Designing a minibinder for a Lactococcus IrrE N-terminal-like domain-containing protein

Target sequence: MGDNGLDIDEYLIENNIPIIWAPVDYFERGSYIPICDEFPNGAIIVRLGMSSHETRYTKIHETTHISEGAQILELNFSSKHSKNEFIANSAIIREEVPRFIEENENCLEYATAARLCERLSLDYDTYYDIAKEEIEDYVGKNYGVYPHFRLWGW

Starting binder sequence: MSLIEEVEKKLKKFGPEAKELFEEAIETGDKALAIELVRFLAAKYREIGGESEEDAKEIAKLIRIVLKLFGIEPTFTEEQ

Co-folded model of the target and the binder:
């Protein structure tokens, strides 16, 4: 037992979101299938061989990708540790951006979200949006150049 | 022509990647590759959107066939 909020398996059944169990050598812990004719509410992919806790988290994480209602699910299912890690790493990104930009002030096209995530050893897919947003905000305020026009996206 | 050859022919319409994934999955029996093919086809379905009802229906049929060929059954129950 242990989960005091929404039962993820009950949610999947009620919303007609099936699970595809992937073999233990699957590339990722999980993934999702977007909405299509065969899966009118999408589907989640969950790798076999994980602990009960990892399996539950993976189900919630992949279900979050499918729809707007997934934001509510993430709030209800997310562990305190996962949220604390995201908050802590987002703070690290915000603290590092000034130094990162200053080190690249002579060639701002090198100050990309990808390179910032690599520098901080953070997962690009998880942190790309916040890293990009913080870089753009800092450069816009301090250098008067909007990065995603010329210096970033080329 | 065999079912496999018919699927290969139809998959080619949606790109060489789909055909290549299918051929490798068939040759190796690798369910992980079959699952990746299903993900690719679902992404193609979304790219088409409402521009071709016929292509959308064909993709849905191909997904169903691939799932059946590799014994992949979407479920709502915990795997034991």

All structures and effects described here are computed predictions, with no experimental confirmation.

1. Q: A colleague expects the binder mutation Glu78Lys to weaken binding. Does the prediction agree? A: No, predicted binding is comparable, so the starting binder remains the working design. In the binder's tail, Glu78 lies near the like-charged target Asp9. Lysine removes that pairing but only grazes target Lys59, while binder Glu79 loses contact with target Trp21. These changes may cancel, or simply matter little.

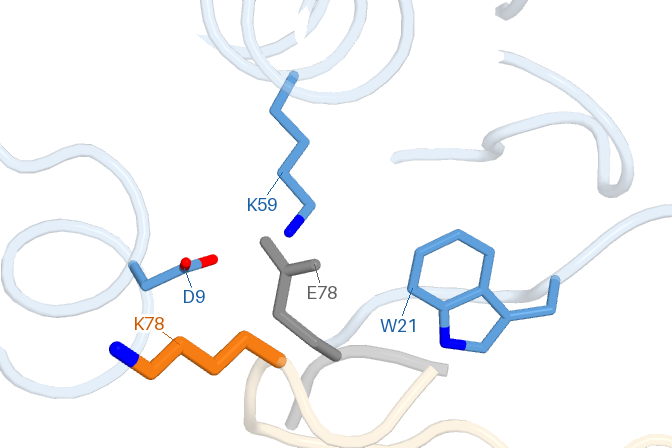
Glu78Lys near target Asp9, Trp21 and Lys59, with the old side chain gray, the new one orange and target residues blue. The close-ups each come from a single predicted structure, whose polar contacts are dashed; the text follows the consensus of the predictions, so the two can differ.

2. Q: Would the Ile63Ala variant be preferred over the working design? A: No, the working design is predicted to bind better. Ile63, in binder helix 4, rests against target Glu38. With alanine, the binder cannot be placed reliably, suggesting that the larger hydrophobic side chain helps seat this helix.

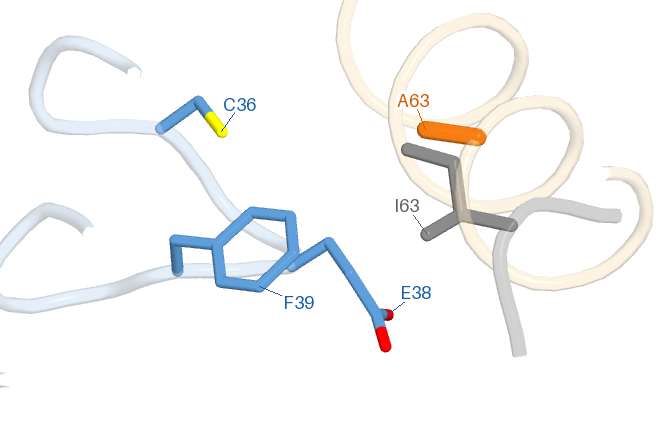
Ile63Ala with target Cys36, Glu38 and Phe39.

3. Q: Is the Glu73Ile+Phe76Val variant worth pursuing? A: No, it is predicted to bind far worse. In the tail, Glu73 only brushes target Ile19, whereas Phe76 lies against target Ile13, Asn16, Ile17 and Pro18. The variant's placement is uncertain. Losing the aromatic ring is a plausible cause, but the two mutations are not tested separately.

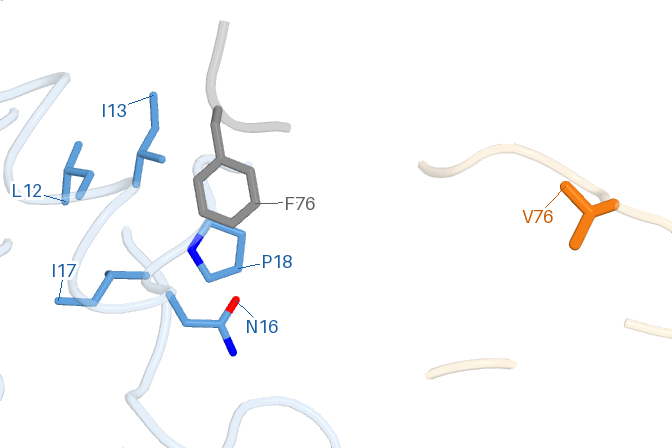
Phe76Val, with the variant laid onto the earlier pose, beside target Ile13, Asn16, Ile17 and Pro18.

4. Q: Is my colleague right to expect poorer binding from Phe76Tyr? A: No, predicted binding is stronger, and this variant becomes the working design. Tyrosine keeps the tail's contacts with target Asn16, Ile17 and Pro18 but gives up Ile13, and binder Glu79 leaves target Trp21. A hydroxyl may suit this partly polar patch, although no new hydrogen bond appears to explain the gain.

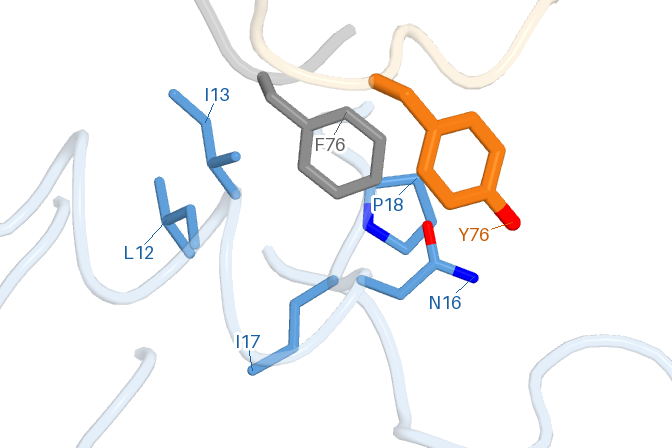
Phe76Tyr with target Ile13, Asn16, Ile17 and Pro18.

5. Q: Would Arg64Leu be preferred for engaging the target? A: No, the working design binds far better in the prediction. From helix 4, Arg64 lies along target Glu38 and forms a salt bridge with it. Leucine cannot pair with a carboxylate, and no dependable pose emerges, so the bridge probably helps anchor the binder.

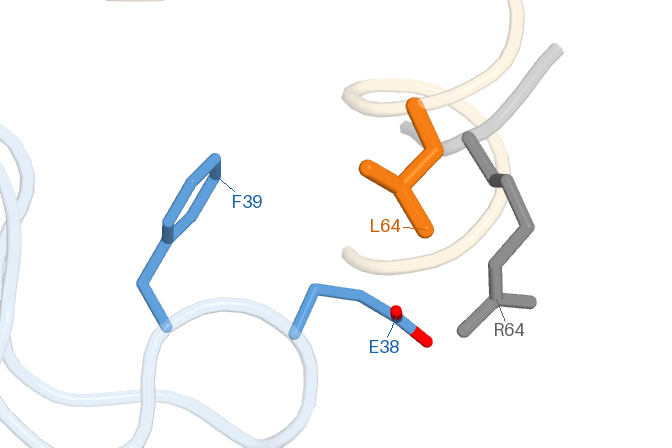
Arg64Leu with target Glu38 and Phe39.

6. Q: Is Glu47Asp worth pursuing? A: Not for binding, which is predicted to stay about the same, so Glu47 is kept. Neither acid makes lasting target contact from this spot in helix 3. Neighboring binder Arg46 loses a hydrogen bond to the backbone of target Ile35, apparently at little cost.

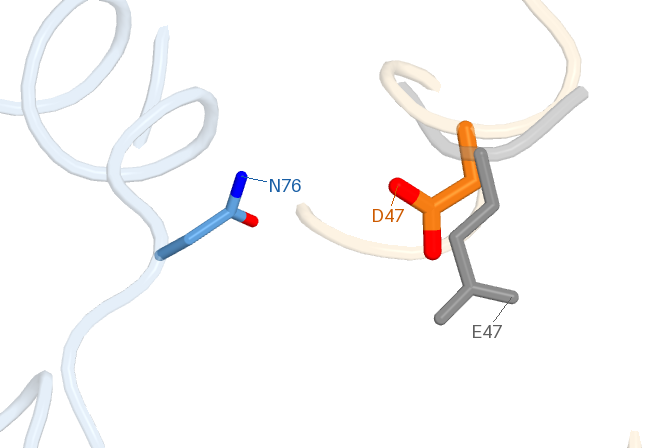
Glu47Asp with target Asn76.

7. Q: My colleague thinks Ala32Thr will bind more poorly than the working design. Is that the prediction? A: Yes, predicted binding is weaker. Ala32, early in helix 3, sits against target Tyr26 and Phe27; threonine retains only Tyr26. Binder Tyr45 gains a hydrogen bond to target Asp37, but binder Ala42 loses target Cys36. A branched, polar side chain may fit these rings less snugly.

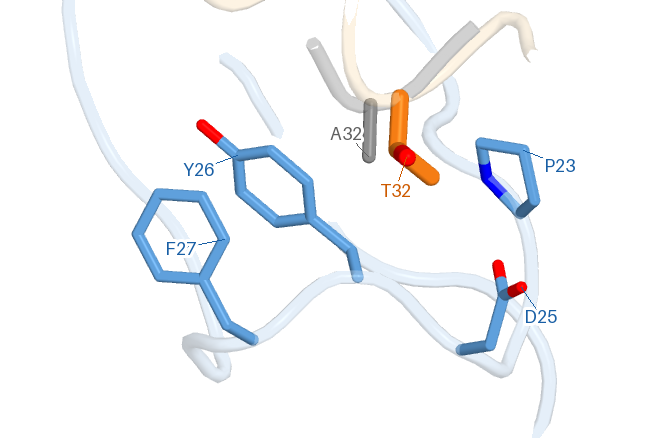
Ala32Thr with target Pro23, Asp25, Tyr26 and Phe27.

8. Q: Would Ala42Trp be chosen over the working design? A: No, its predicted binding is far weaker. Ala42, in helix 3, meets target Pro34 and Cys36, while tryptophan keeps only Pro34. The binder shifts: its Lys31 and Ala32 leave target Pro23, Tyr26 and Phe27, and a new salt bridge from binder Arg39 to target Glu28 does not compensate. The indole seems too large for the space.

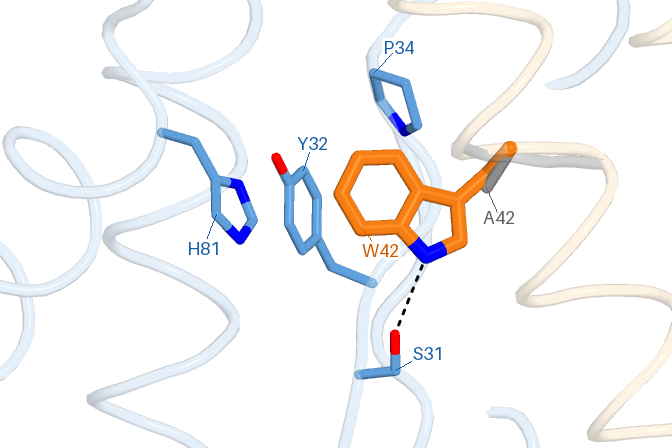
Ala42Trp, with the old binder laid onto the new pose, beside target Ser31, Tyr32 and Pro34.

9. Q: Is Ala42Met worth pursuing? A: No, it is predicted to bind worse. Methionine keeps target Pro34 and trades Cys36 for Ile33, but the binder again moves. Binder Ile35 loses target Ile20, and binder Arg39 loses its hydrogen bond to target Ser31. Flexibility may make methionine less disruptive than tryptophan, yet both results suggest that this position needs to stay small.

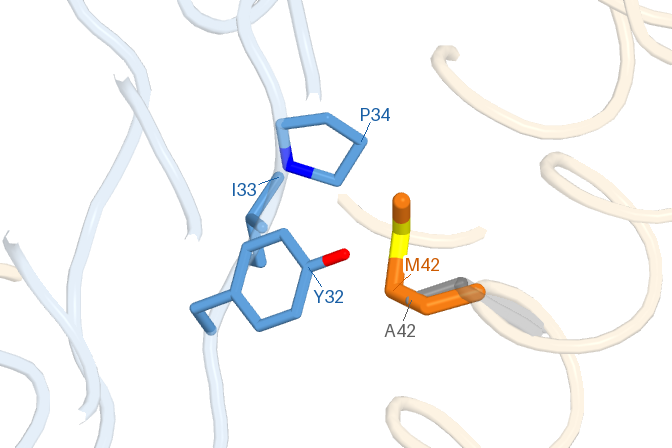
Ala42Met, with the old binder laid onto the new pose, beside target Tyr32, Ile33 and Pro34.

10. Q: A colleague suspects that Val38Trp weakens binding. What does the prediction say? A: It agrees, and the predicted loss is large. Val38, in helix 3, makes only glancing contact with target Ile33 and Phe39. Tryptophan leaves the binder without a trustworthy placement, probably because the gap beside those residues cannot hold so large a ring.

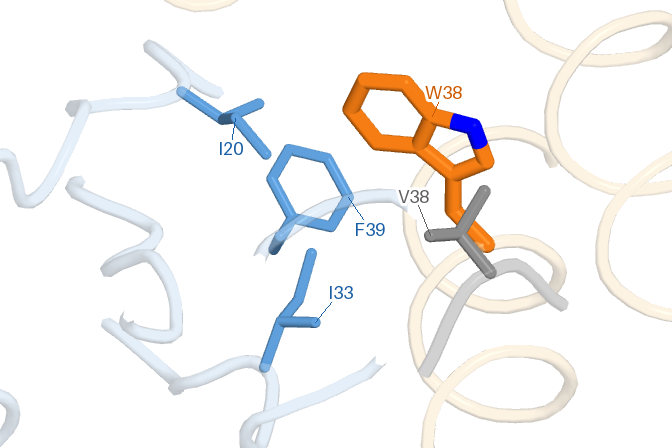
Val38Trp with target Ile20, Ile33 and Phe39.

11. Q: Would Glu36Pro be preferred over the working design? A: No, the prediction favors the working design. Glu36, in helix 3, hydrogen-bonds to target Tyr26 and leans against both that ring and Phe27. Proline keeps only the packing with Tyr26, and binder Arg39 exchanges its hydrogen bond to target Ser31 for a salt bridge with target Glu28. Lacking a backbone NH, proline may also distort the helix.

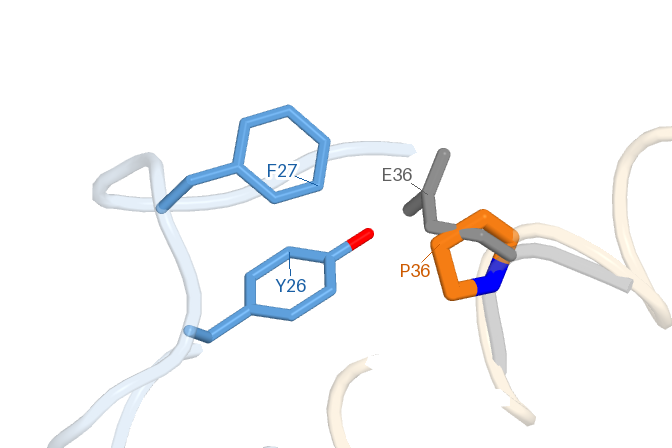
Glu36Pro with target Tyr26 and Phe27.

12. Q: Is Glu36Gln worth pursuing? A: Yes, it is predicted to bind far better and joins Tyr76 in the working design. Glutamine keeps target Phe27 but releases Tyr26, so that hydrogen bond appears dispensable. The pose shifts, moving binder Ala32 from those rings to target Pro23 and Asp25, and settling binder Val38 against target Ile33. Removing a negative charge near target Asp25 and Glu28 may help, provided the replacement, unlike proline, suits a helix.

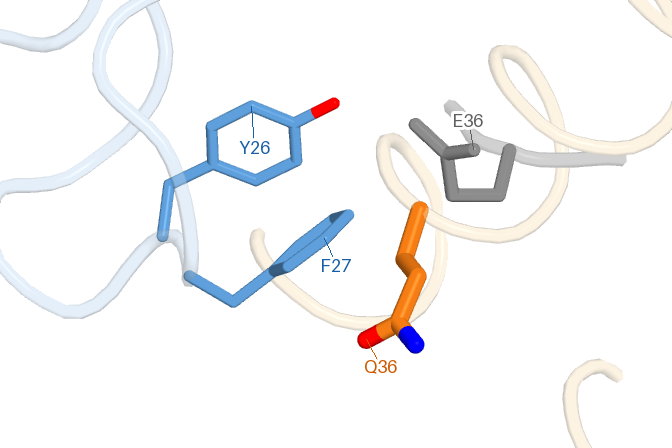
Glu36Gln with target Tyr26 and Phe27.

13. Q: Is it true, as my colleague expects, that Leu67Trp binds more poorly? A: Yes, far more poorly in the prediction. Leu67, in helix 4, touches the hydrophobic target residues Ile20 and Phe39; tryptophan retains only Phe39. Contacts along helix 3 also rearrange, with binder Val38 exchanging target Ile33 for Phe39. The bulky ring probably disturbs how both helices sit.

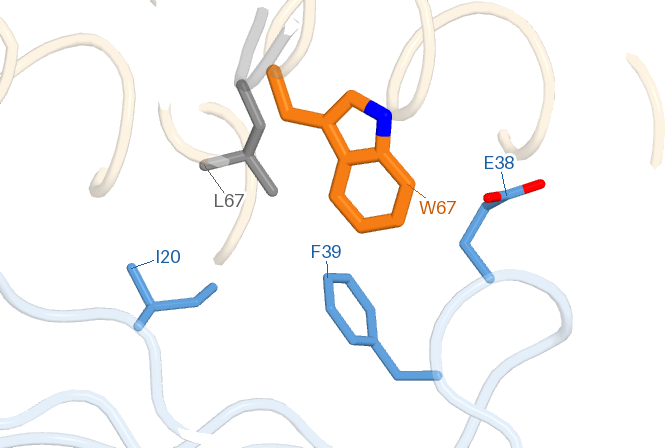
Leu67Trp with target Ile20, Glu38 and Phe39.

14. Q: Would Tyr45Pro be preferred for engaging the target? A: No, the working design is predicted to bind better. Tyr45, late in helix 3, covers target Pro34 and Cys36, whereas proline makes no persistent contact. Binder Ala32 also slips from target Pro23 and Asp25 back to Tyr26. Both the missing ring and strain in the helix could contribute.

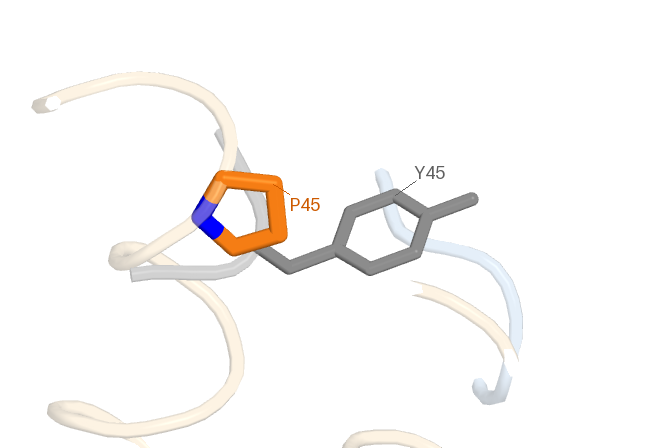
Tyr45Pro, with the old binder laid onto the new pose and no target residue close enough to draw.

15. Q: Is Ala60Arg worth pursuing? A: No, predicted binding is far worse. Ala60, in helix 4, lies against target Cys36 and Glu38. Arginine leaves Cys36 and touches Asp37 and Glu38 without forming a salt bridge, while binder Arg46 loses a hydrogen bond to target Tyr32. Close fit seems to matter more here than complementary charge.

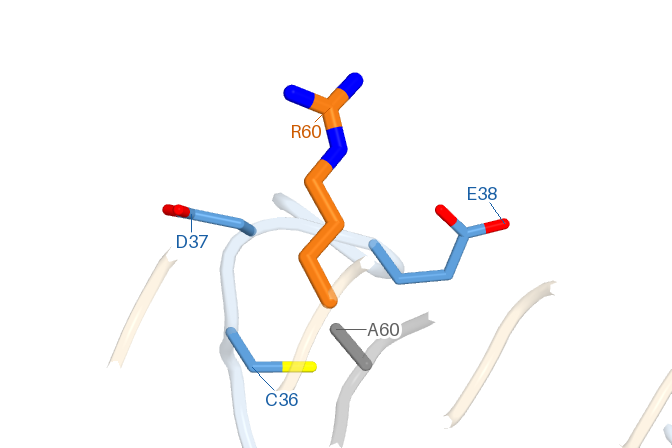
Ala60Arg with target Cys36, Asp37 and Glu38.

16. Q: My colleague expects Leu67Phe to bind more poorly than the working design. Is that borne out? A: Yes, predicted binding falls sharply. Phenylalanine keeps leucine's contacts with target Ile20 and Phe39, but its helix 4 neighbors suffer: binder Ile63 loses target Ile33 and Phe39, and binder Ala60 loses target Glu38. As with tryptophan, an aromatic ring appears to fit at the expense of the surrounding interface.

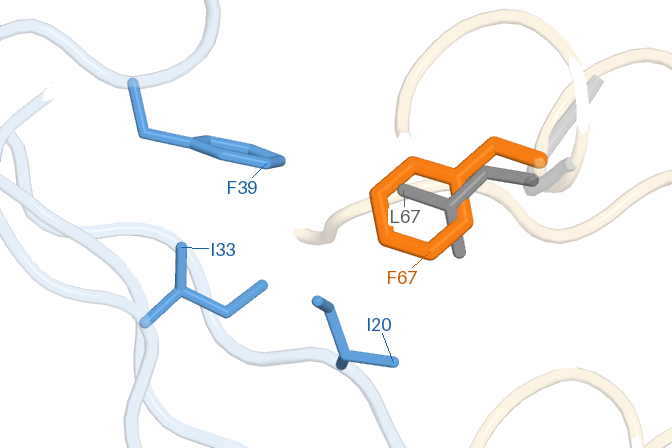
Leu67Phe, with the old binder laid onto the new pose, beside target Ile20, Ile33 and Phe39.

17. Q: Would Glu6Leu+Arg39Thr be preferred over the working design? A: Yes, it is predicted to bind better, and both mutations are kept. Position 6, in helix 1, has no lasting target contact before or after. In helix 3, Arg39 touches target Phe27 and Ser31 and forms a salt bridge with Glu28; threonine keeps only Phe27 and adds a hydrogen bond to Tyr26. Binder Ala32 regains target Tyr26, and binder Arg46 hydrogen-bonds to the backbone of target Tyr32. The shorter side chain may let the helix settle, though neither mutation is tested alone.

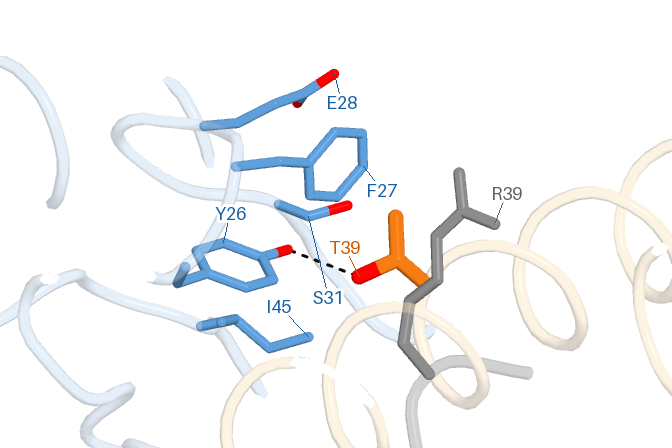
Arg39Thr with target Tyr26, Phe27, Glu28 and Ser31.

The best design overall carries Glu6Leu+Glu36Gln+Arg39Thr+Phe76Tyr. It has a confidently modelled interface and is predicted to bind far better than the starting binder.

Final binder sequence: MSLIELVEKKLKKFGPEAKELFEEAIETGDKALAIQLVTFLAAKYREIGGESEEDAKEIAKLIRIVLKLFGIEPTYTEEQ

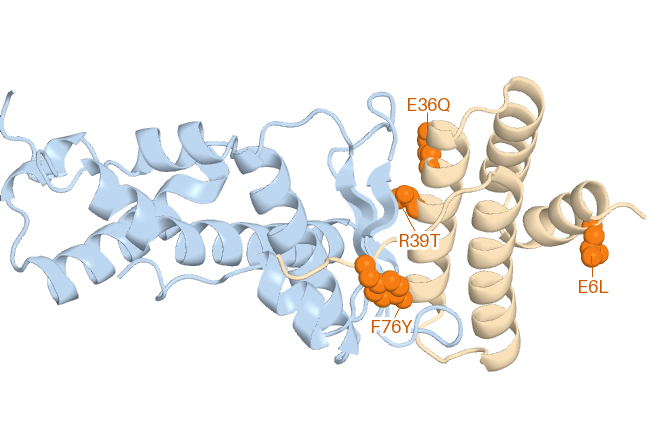
The final complex, with the target pale blue, the binder pale orange and side chains that differ from the start as orange spheres.

Against this target, the predictions favor a close fit from binder helices 3 and 4. Small residues suit binder positions 32, 42 and 60, and moderately sized aliphatic ones (Ile35, Val38, Ile63 and Leu67) meet the hydrophobic surface around target Ile20, Ile33 and Phe39. Beside target Tyr26 and Phe27, neutral Gln36 is favored, with Thr39 supported only as part of a double mutation. Binder Tyr45 covers target Pro34 and Cys36, binder Arg46 hydrogen-bonds to target Tyr32, and binder Arg64 supplies the positive charge for target Glu38. In the tail, Thr75 pairs with the backbone of target Ile19, and position 76 favors an aromatic ring, preferably tyrosine, against target Asn16, Ile17 and Pro18.

The predictions argue against enlarging binder positions 32, 38, 42 or 60, placing aromatic rings at 67, trimming Ile63, removing the charge of Arg64, or putting proline into helix 3.